# Mutational analysis of a nanobody against N(4)-acetylcytidine amidohydrolase

The binding site on N(4)-acetylcytidine amidohydrolase from Pseudomonadota posed a problem of mixed chemistry. Aromatic and aliphatic side chains lay among charges of both signs, so a binder covering the nonpolar surface also had to contend with groups that are costly to take out of water. All structures and outcomes described here were computed, and none was measured in the laboratory.

Target sequence: MQPNEITFYQRFEADILAGRKTITIRDKSESHFKAGDILRVGRFEDNQYFCTIEVLSVSPITLDELTEQHAKQENMGLDKLKEVIKTIYPNEHESWIINFKLIG

Starting nanobody sequence: EVQLQASGGGLVQAGGSLRLSCAASRSFKYVFAMGWYRQAPGKQRELVASINEDGHTYYPDSVKGRFAISRDNAENTVYLQMNSLKPEDTAVYYCNTGFGDVAQFWGQGTQVTVSS

Residues were numbered sequentially along each chain, not by an antibody convention. In the starting model, the binder's CDR1 reached target Y9 and the helix bearing K80, E83 and V84. CDR2 met target R11, E45 and D46, while CDR3 extended between target F44, R26 and I88. Each variant was compared with the reference, meaning the best design up to that point, initially the starting nanobody. All mutations were in the binder.

## S50H and N96L

The S50H/N96L variant lost predicted affinity. Binder S50 in CDR2 had hydrogen-bonded to the backbone of target E45, and binder N96 in CDR3 had rested against target F44. The variant could not be placed reliably on the target, so its contacts offered no explanation. Neither mutation was kept.

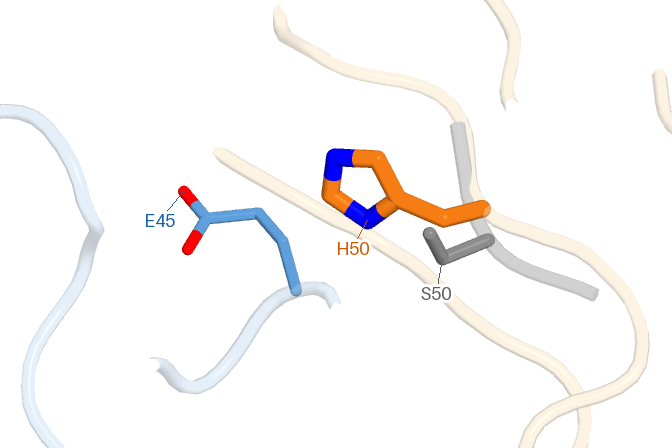
Binder S50H near target E45, with the old side chain gray, the new one orange and target residues blue, as in all close-ups. Only one of the repeated predictions is pictured each time, with dashes for its possible hydrogen bonds; the text counts only contacts that most of the models share.

## D101L

Compared with the reference, D101L produced about equivalent predicted binding. The CDR3 aspartate had formed salt bridges with target K21 and R26 and a hydrogen bond with T24, but lay near the like charge of target E74. Leucine instead touched target I25 and I85. Nonpolar contact and relief from repulsion may have offset the lost polar interactions. The aspartate was retained.

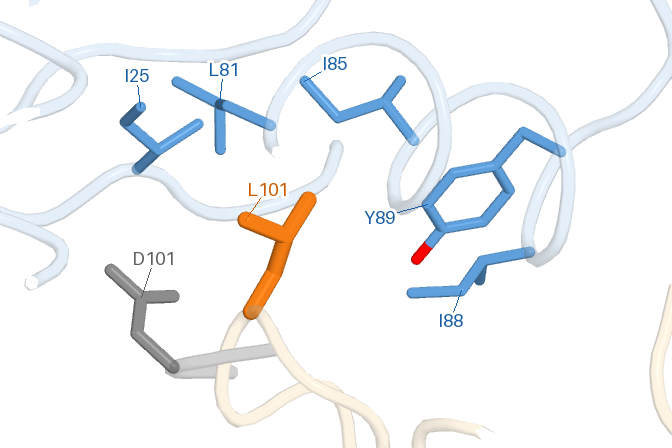
D101L among target I25, L81, I85, I88 and Y89, with the old binder laid onto the new pose.

## A33G and Q104F

When A33G and Q104F were introduced, the prediction was a large improvement in binding. In CDR1, alanine had touched target Y9, F44 and E45, whereas glycine made a backbone hydrogen bond to Y9. In CDR3, phenylalanine gave up glutamine's hydrogen bond to target T7 and lay against T7, Y9 and F44. A ring plausibly suited this aromatic patch, although the mutations' contributions were not separated. The variant became the reference.

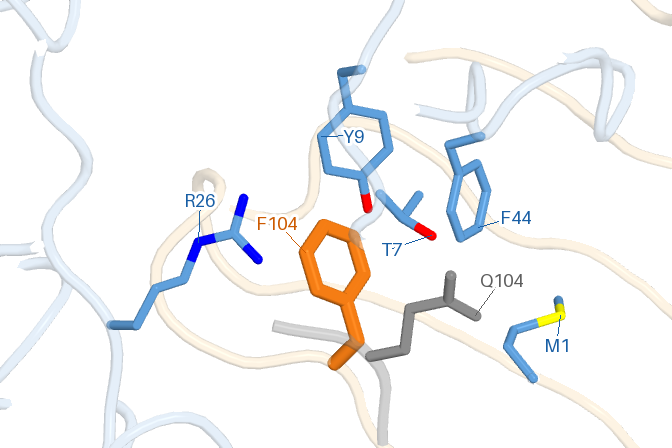
Q104F beside target M1, T7, Y9, R26 and F44.

## E53S and F104H

The complex bearing E53S and F104H was predicted to be much looser than the reference complex. Binder E53 in CDR2 had paired with target R11, while serine found no stable partner. Histidine at 104 hydrogen-bonded to target T7 and still touched F44, but no longer Y9. Losing either the salt bridge or the aromatic contact could have been responsible, and both mutations were discarded.

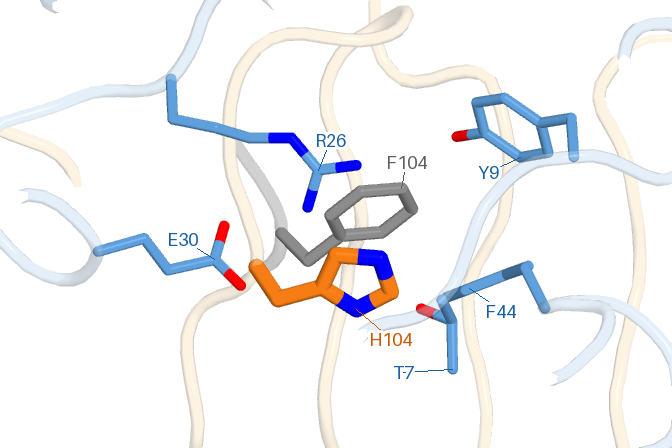
F104H beside target T7, Y9, R26, E30 and F44.

## G100S and F105W

The G100S/F105W variant showed much poorer predicted binding and was set aside. In the reference CDR3, G100 had only grazed target Y9 and V84, and binder F105 had leaned on target I88. Both replacements added bulk, but without a dependable model of the complex, no specific cause could be identified.

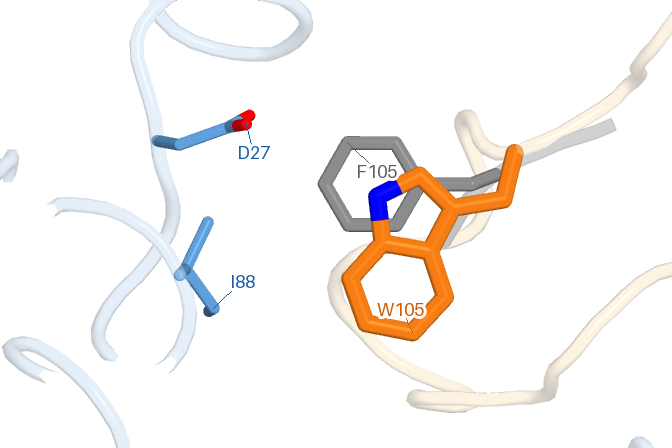
F105W near target D27 and I88, with the variant laid onto the earlier design's pose.

## Y58N and V102W

Y58N with V102W registered as a large predicted regression from the reference. In CDR2, asparagine exchanged tyrosine's contact with target D46 for a hydrogen bond to the E45 backbone. In CDR3, tryptophan reached target I25, L81, V84 and I85, but valine's main-chain hydrogen bond with target D27 disappeared. The large ring may have displaced the loop, though its effect was not isolated. The reference stood.

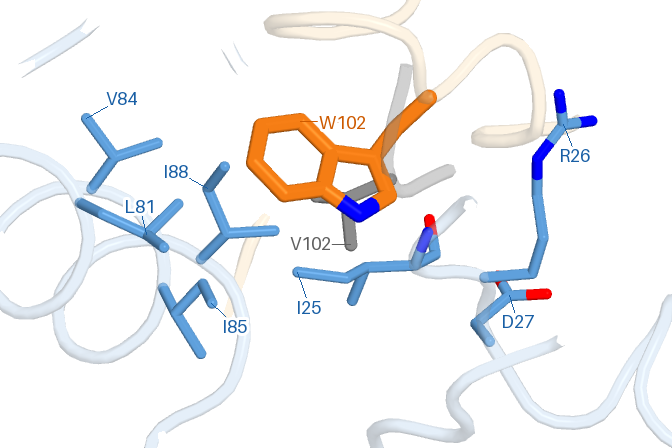
V102W among target I25, R26, D27, L81, V84, I85 and I88.

## F32E

The F32E variant lost a great deal of predicted affinity. The CDR1 phenylalanine had contacted target Y9, R11, F12 and M76. Glutamate still touched target Y9 and formed a salt bridge with R11, but binder E53 lost its own bridge to that arginine. The mutation thus appeared to sacrifice nonpolar contact merely to change the arginine's partner, and it was not kept.

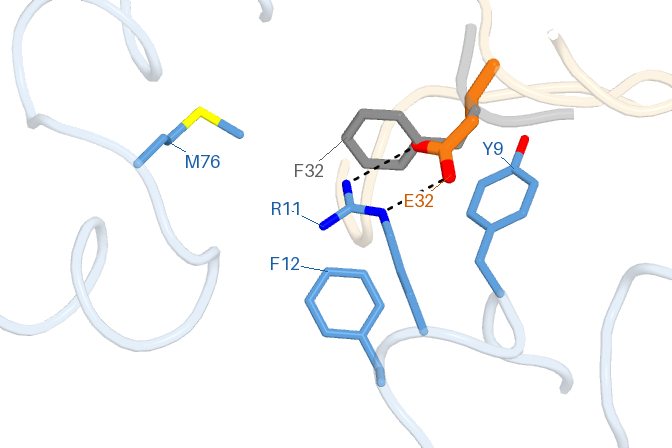
F32E beside target Y9, R11, F12 and M76.

## Y30N

Relative to the reference, Y30N produced looser predicted binding. The CDR1 tyrosine had lain along target K80, E83 and V84 and hydrogen-bonded to E83. Asparagine retained only the contact with target V84, probably because it was too short to cover this face of the helix. Tyrosine stayed.

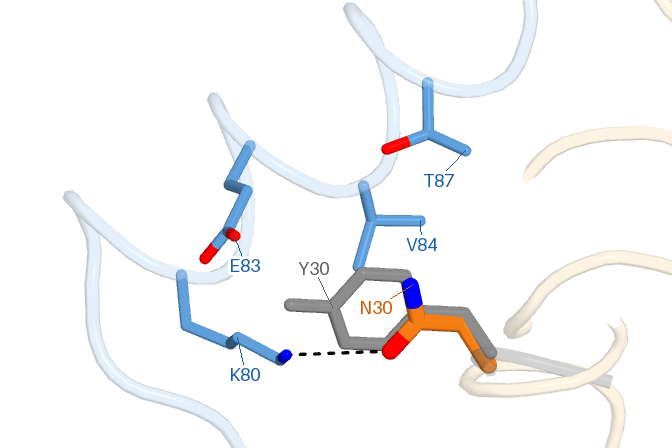
Y30N beside target K80, E83, V84 and T87.

## G33S and Y58K

With G33S and Y58K introduced, the computed verdict was a severe impairment of binding. Serine preserved the backbone hydrogen bond to target Y9, touched Y9, F44 and E45, and hydrogen-bonded to E45. Lysine replaced tyrosine's contact with target D46 by a salt bridge and hydrogen-bonded to Q10, but approached the like charge of target R43. Repulsion there, or crowding at binder position 33, may have outweighed the added bonds. Neither mutation was carried forward.

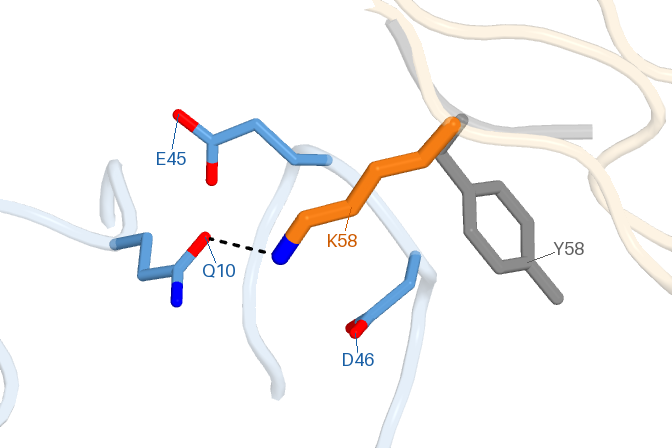
Y58K near target Q10, E45 and D46.

## Y30F and A103F

The modelled complex carrying Y30F and A103F was likely much looser than that of the reference. Removing the tyrosine hydroxyl abolished the hydrogen bond to target E83, although the ring stayed on the helix. In CDR3, A103 had touched only target D27, whereas phenylalanine also reached target R26, I85, I88 and Y89. Elsewhere, contacts with target M76 and T87 were lost, hinting that the extra bulk shifted other residues. The pair was dropped.

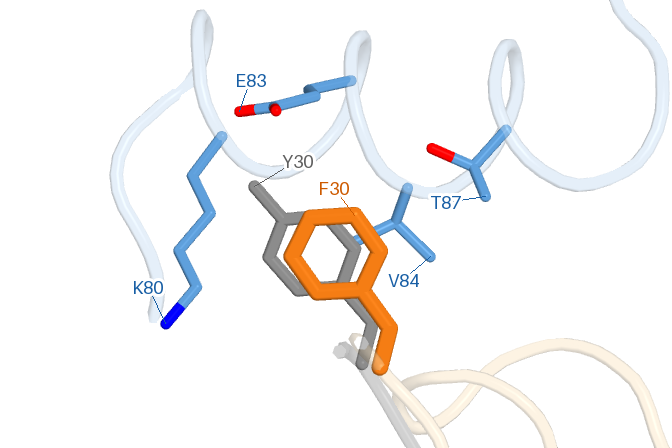
Y30F beside target K80, E83, V84 and T87.

## D101E and F105Y

The D101E/F105Y variant showed far poorer computed binding. Binder D101 had sat in a polar network with target K21, T24 and R26, and binder F105 had met target I88. Although the mutations added only a methylene and a hydroxyl, no trustworthy binding arrangement emerged, leaving the cause unresolved and the reference unchanged.

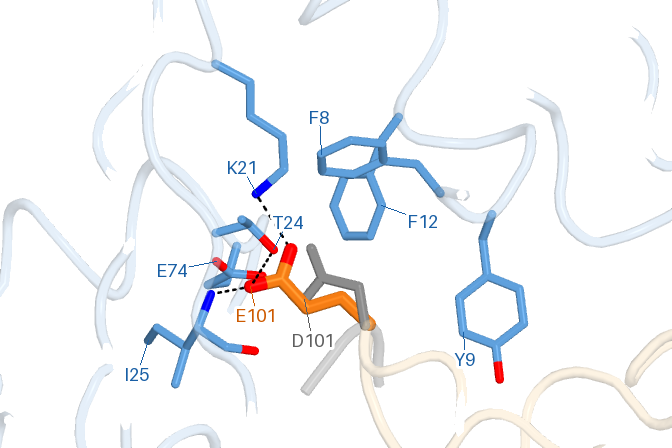
D101E among target F8, Y9, F12, K21, T24, I25 and E74.

## Y58N and F104M

Y58N with F104M ranked as a large predicted step back from the reference and was not adopted. The mutations removed the rings that had met target D46 and the target T7, Y9 and F44 patch, respectively. The variant's position was too uncertain to assign new contacts. Y58N had again accompanied a loss, but again alongside another mutation.

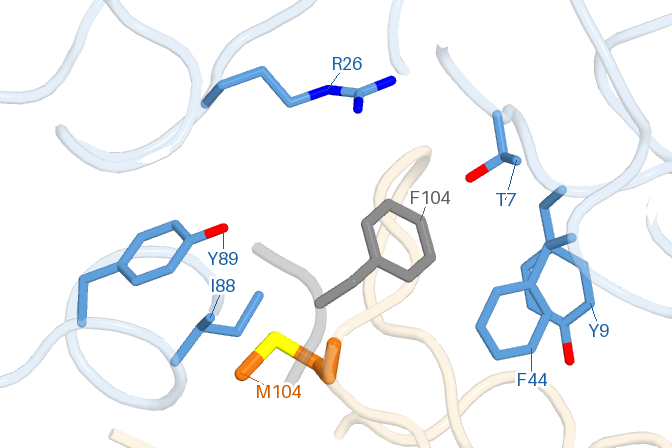
F104M near target T7, Y9, R26, F44, I88 and Y89.

## G98N and F99Y

The G98N/F99Y variant suffered a large loss of predicted affinity. In CDR3, the G98 backbone had hydrogen-bonded to target Y9, and binder F99 had covered target T87 and I88. Glycine permits backbone shapes that most residues resist, which may have mattered, but no reliable structure was obtained to support this. Both original residues remained.

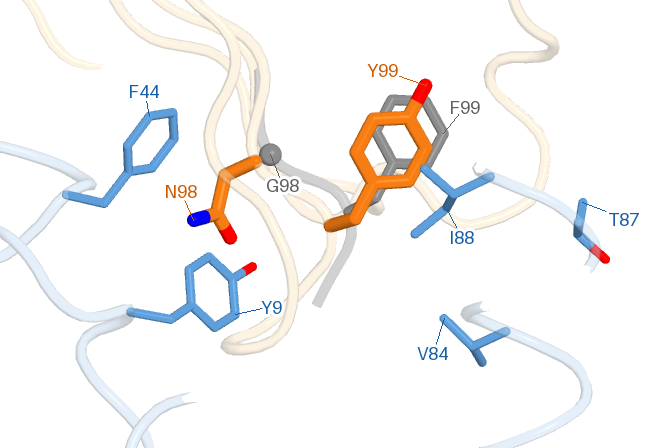
F99Y and G98N near target Y9, F44, V84, T87 and I88.

## V102I

Set against the reference, V102I produced tighter predicted binding. Like valine, isoleucine contacted target I85 and I88 and kept the main-chain hydrogen bond with D27, but it touched target I25 in place of R26. One extra carbon apparently filled this aliphatic pocket better without disturbing the backbone pairing, which the tryptophan variant had lost. V102I entered the reference.

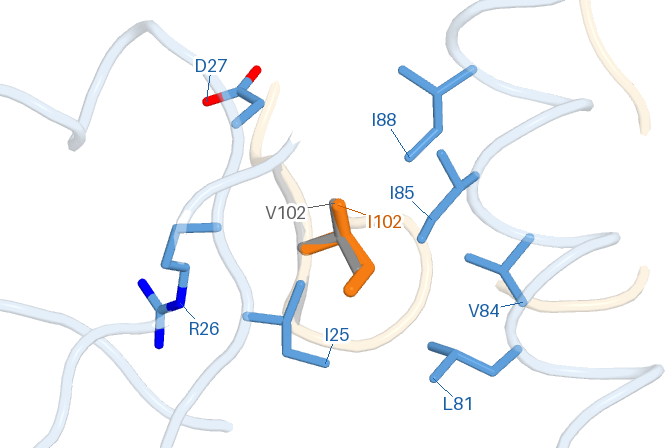
V102I among target I25, R26, D27, L81, V84, I85 and I88.

## R26Y and I102H

When R26Y and I102H were introduced, binding was predicted to be greatly impaired. Binder R26 in CDR1 had hydrogen-bonded to the backbone of target T87, whereas tyrosine rested on target I88. Histidine at 102 lost the aliphatic pocket and the bond with target D27, instead touching target R26 and making a backbone hydrogen bond to Y9. A polar ring probably suited that pocket poorly, though either mutation could have contributed. Neither was retained.

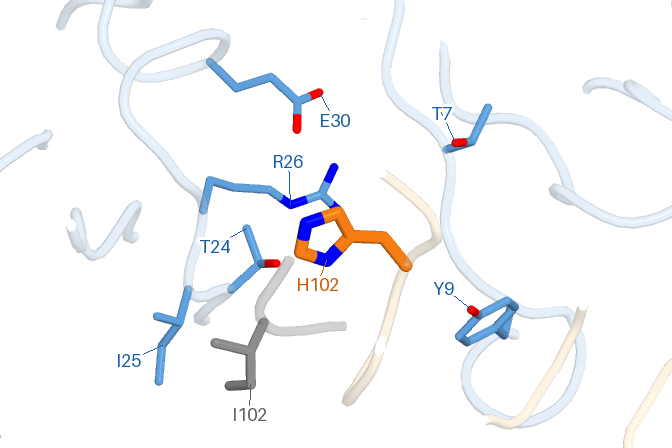
I102H near target T7, Y9, T24, I25, R26 and E30, with the old binder laid onto the new pose.

## M34A and N52I

The complex bearing M34A and N52I was predicted to be tighter than the reference complex. Position 34 in CDR1 only brushed target F44, before and after. In CDR2, isoleucine settled against target E45, which asparagine had scarcely reached, perhaps using the nonpolar stem of the glutamate. Other contacts shifted, and the salt bridge from binder D101 to target K21 was lost, so the contacts explained the gain only partly. Both mutations were carried forward.

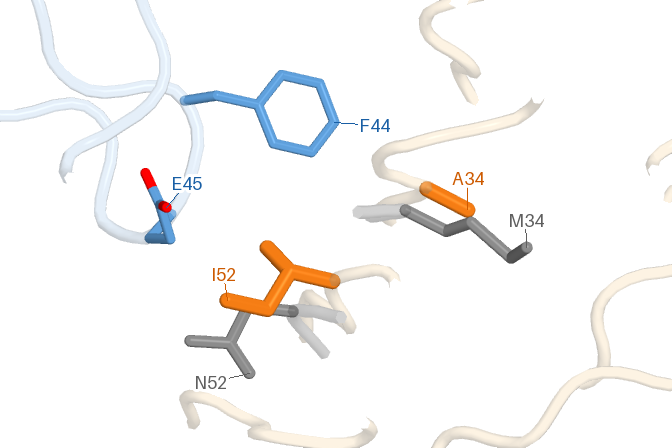
N52I and M34A near target F44 and E45.

## F32E in the updated reference

In this background, the F32E variant showed much poorer predicted binding. Phenylalanine had contacted target Y9, R11, M76 and K80, while glutamate kept Y9 and paired with R11, again at the expense of binder E53. Binder Y30 also lost contact with target K80 and E83. The repeated result suggested that a charge could not substitute for the ring here, and phenylalanine stayed.

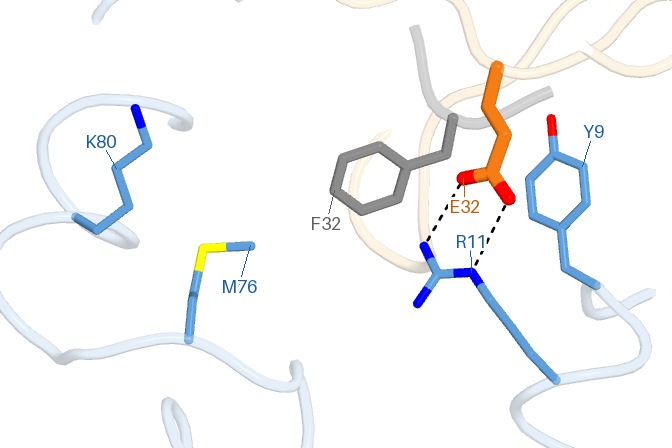
F32E beside target Y9, R11, M76 and K80.

## Y58H and G100E

Y58H with G100E registered as a predicted improvement on the reference. Histidine maintained tyrosine's contacts with target E45 and D46, without its hydrogen bond to Q10. Glutamate kept glycine's backbone hydrogen bond to target Y9, formed salt bridges with target R11 and K80, and touched M76 and V84. Binder E53 again lost its bridge and binder F32 ceded some contacts, but this time the charge arrived without removing a ring. That may explain the gain, although neither mutation was tested alone. Both were kept.

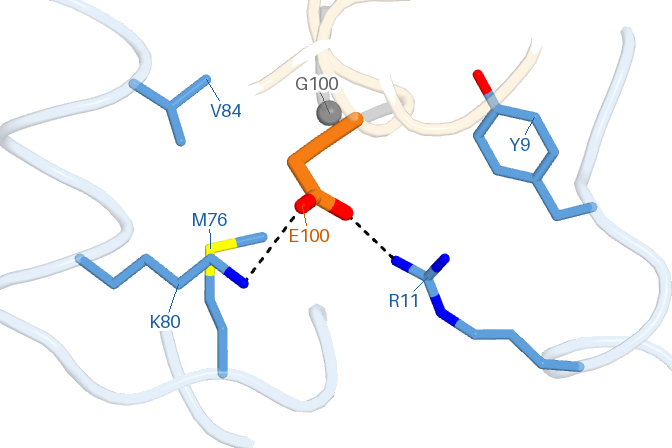
G100E among target Y9, R11, M76, K80 and V84.

## The final design

The best design combined A33G, M34A, N52I, Y58H, G100E, V102I and Q104F. It was predicted to bind far better than the starting nanobody, and its interface was modelled with confidence.

Final sequence: EVQLQASGGGLVQAGGSLRLSCAASRSFKYVFGAGWYRQAPGKQRELVASIIEDGHTHYPDSVKGRFAISRDNAENTVYLQMNSLKPEDTAVYYCNTGFEDIAFFWGQGTQVTVSS

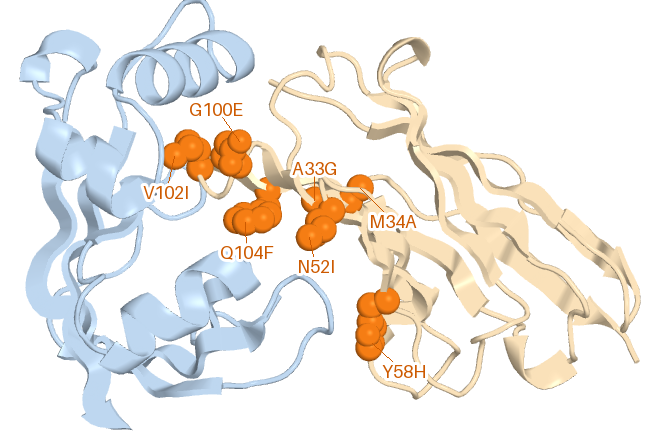
The whole final complex, with the target pale blue, the binder pale orange and side chains that differ from the start as orange spheres.

## What the predictions favored

CDR3 carried much of the interface. The predictions favored a branched aliphatic residue at binder position 102, with isoleucine preferred to valine, facing target I25, V84 and I88 while its backbone paired with target D27. Paired mutations also supported phenylalanine at 104 against target Y9 and F44, glutamate at 100 between target R11 and K80, and glycine at 33. The backbones of binder residues 33, 98 and 100 hydrogen-bonded to target Y9, and binder F99 and F105 covered target I88. Binder position 101 tolerated leucine as well as aspartate when tested.

In CDR1, single mutations supported keeping aromatic residues: tyrosine at 30 along the target helix, and phenylalanine at 32 against target Y9 and R11. In CDR2, the favored design met the acidic target loop at E45 and D46 with serine at 50, isoleucine at 52 and histidine at 58.

The predictions most directly disfavored glutamate at binder position 32 and a short amide at 30. With less certain attribution, they argued against tryptophan or histidine at 102, histidine or methionine at 104, asparagine or lysine at 58, and added bulk at 33, 98, 99, 103 or 105. Extra contacts alone did not ensure better predicted binding, and substitutions that gained them while giving up an aromatic contact or the backbone pairing with target D27 were generally best avoided.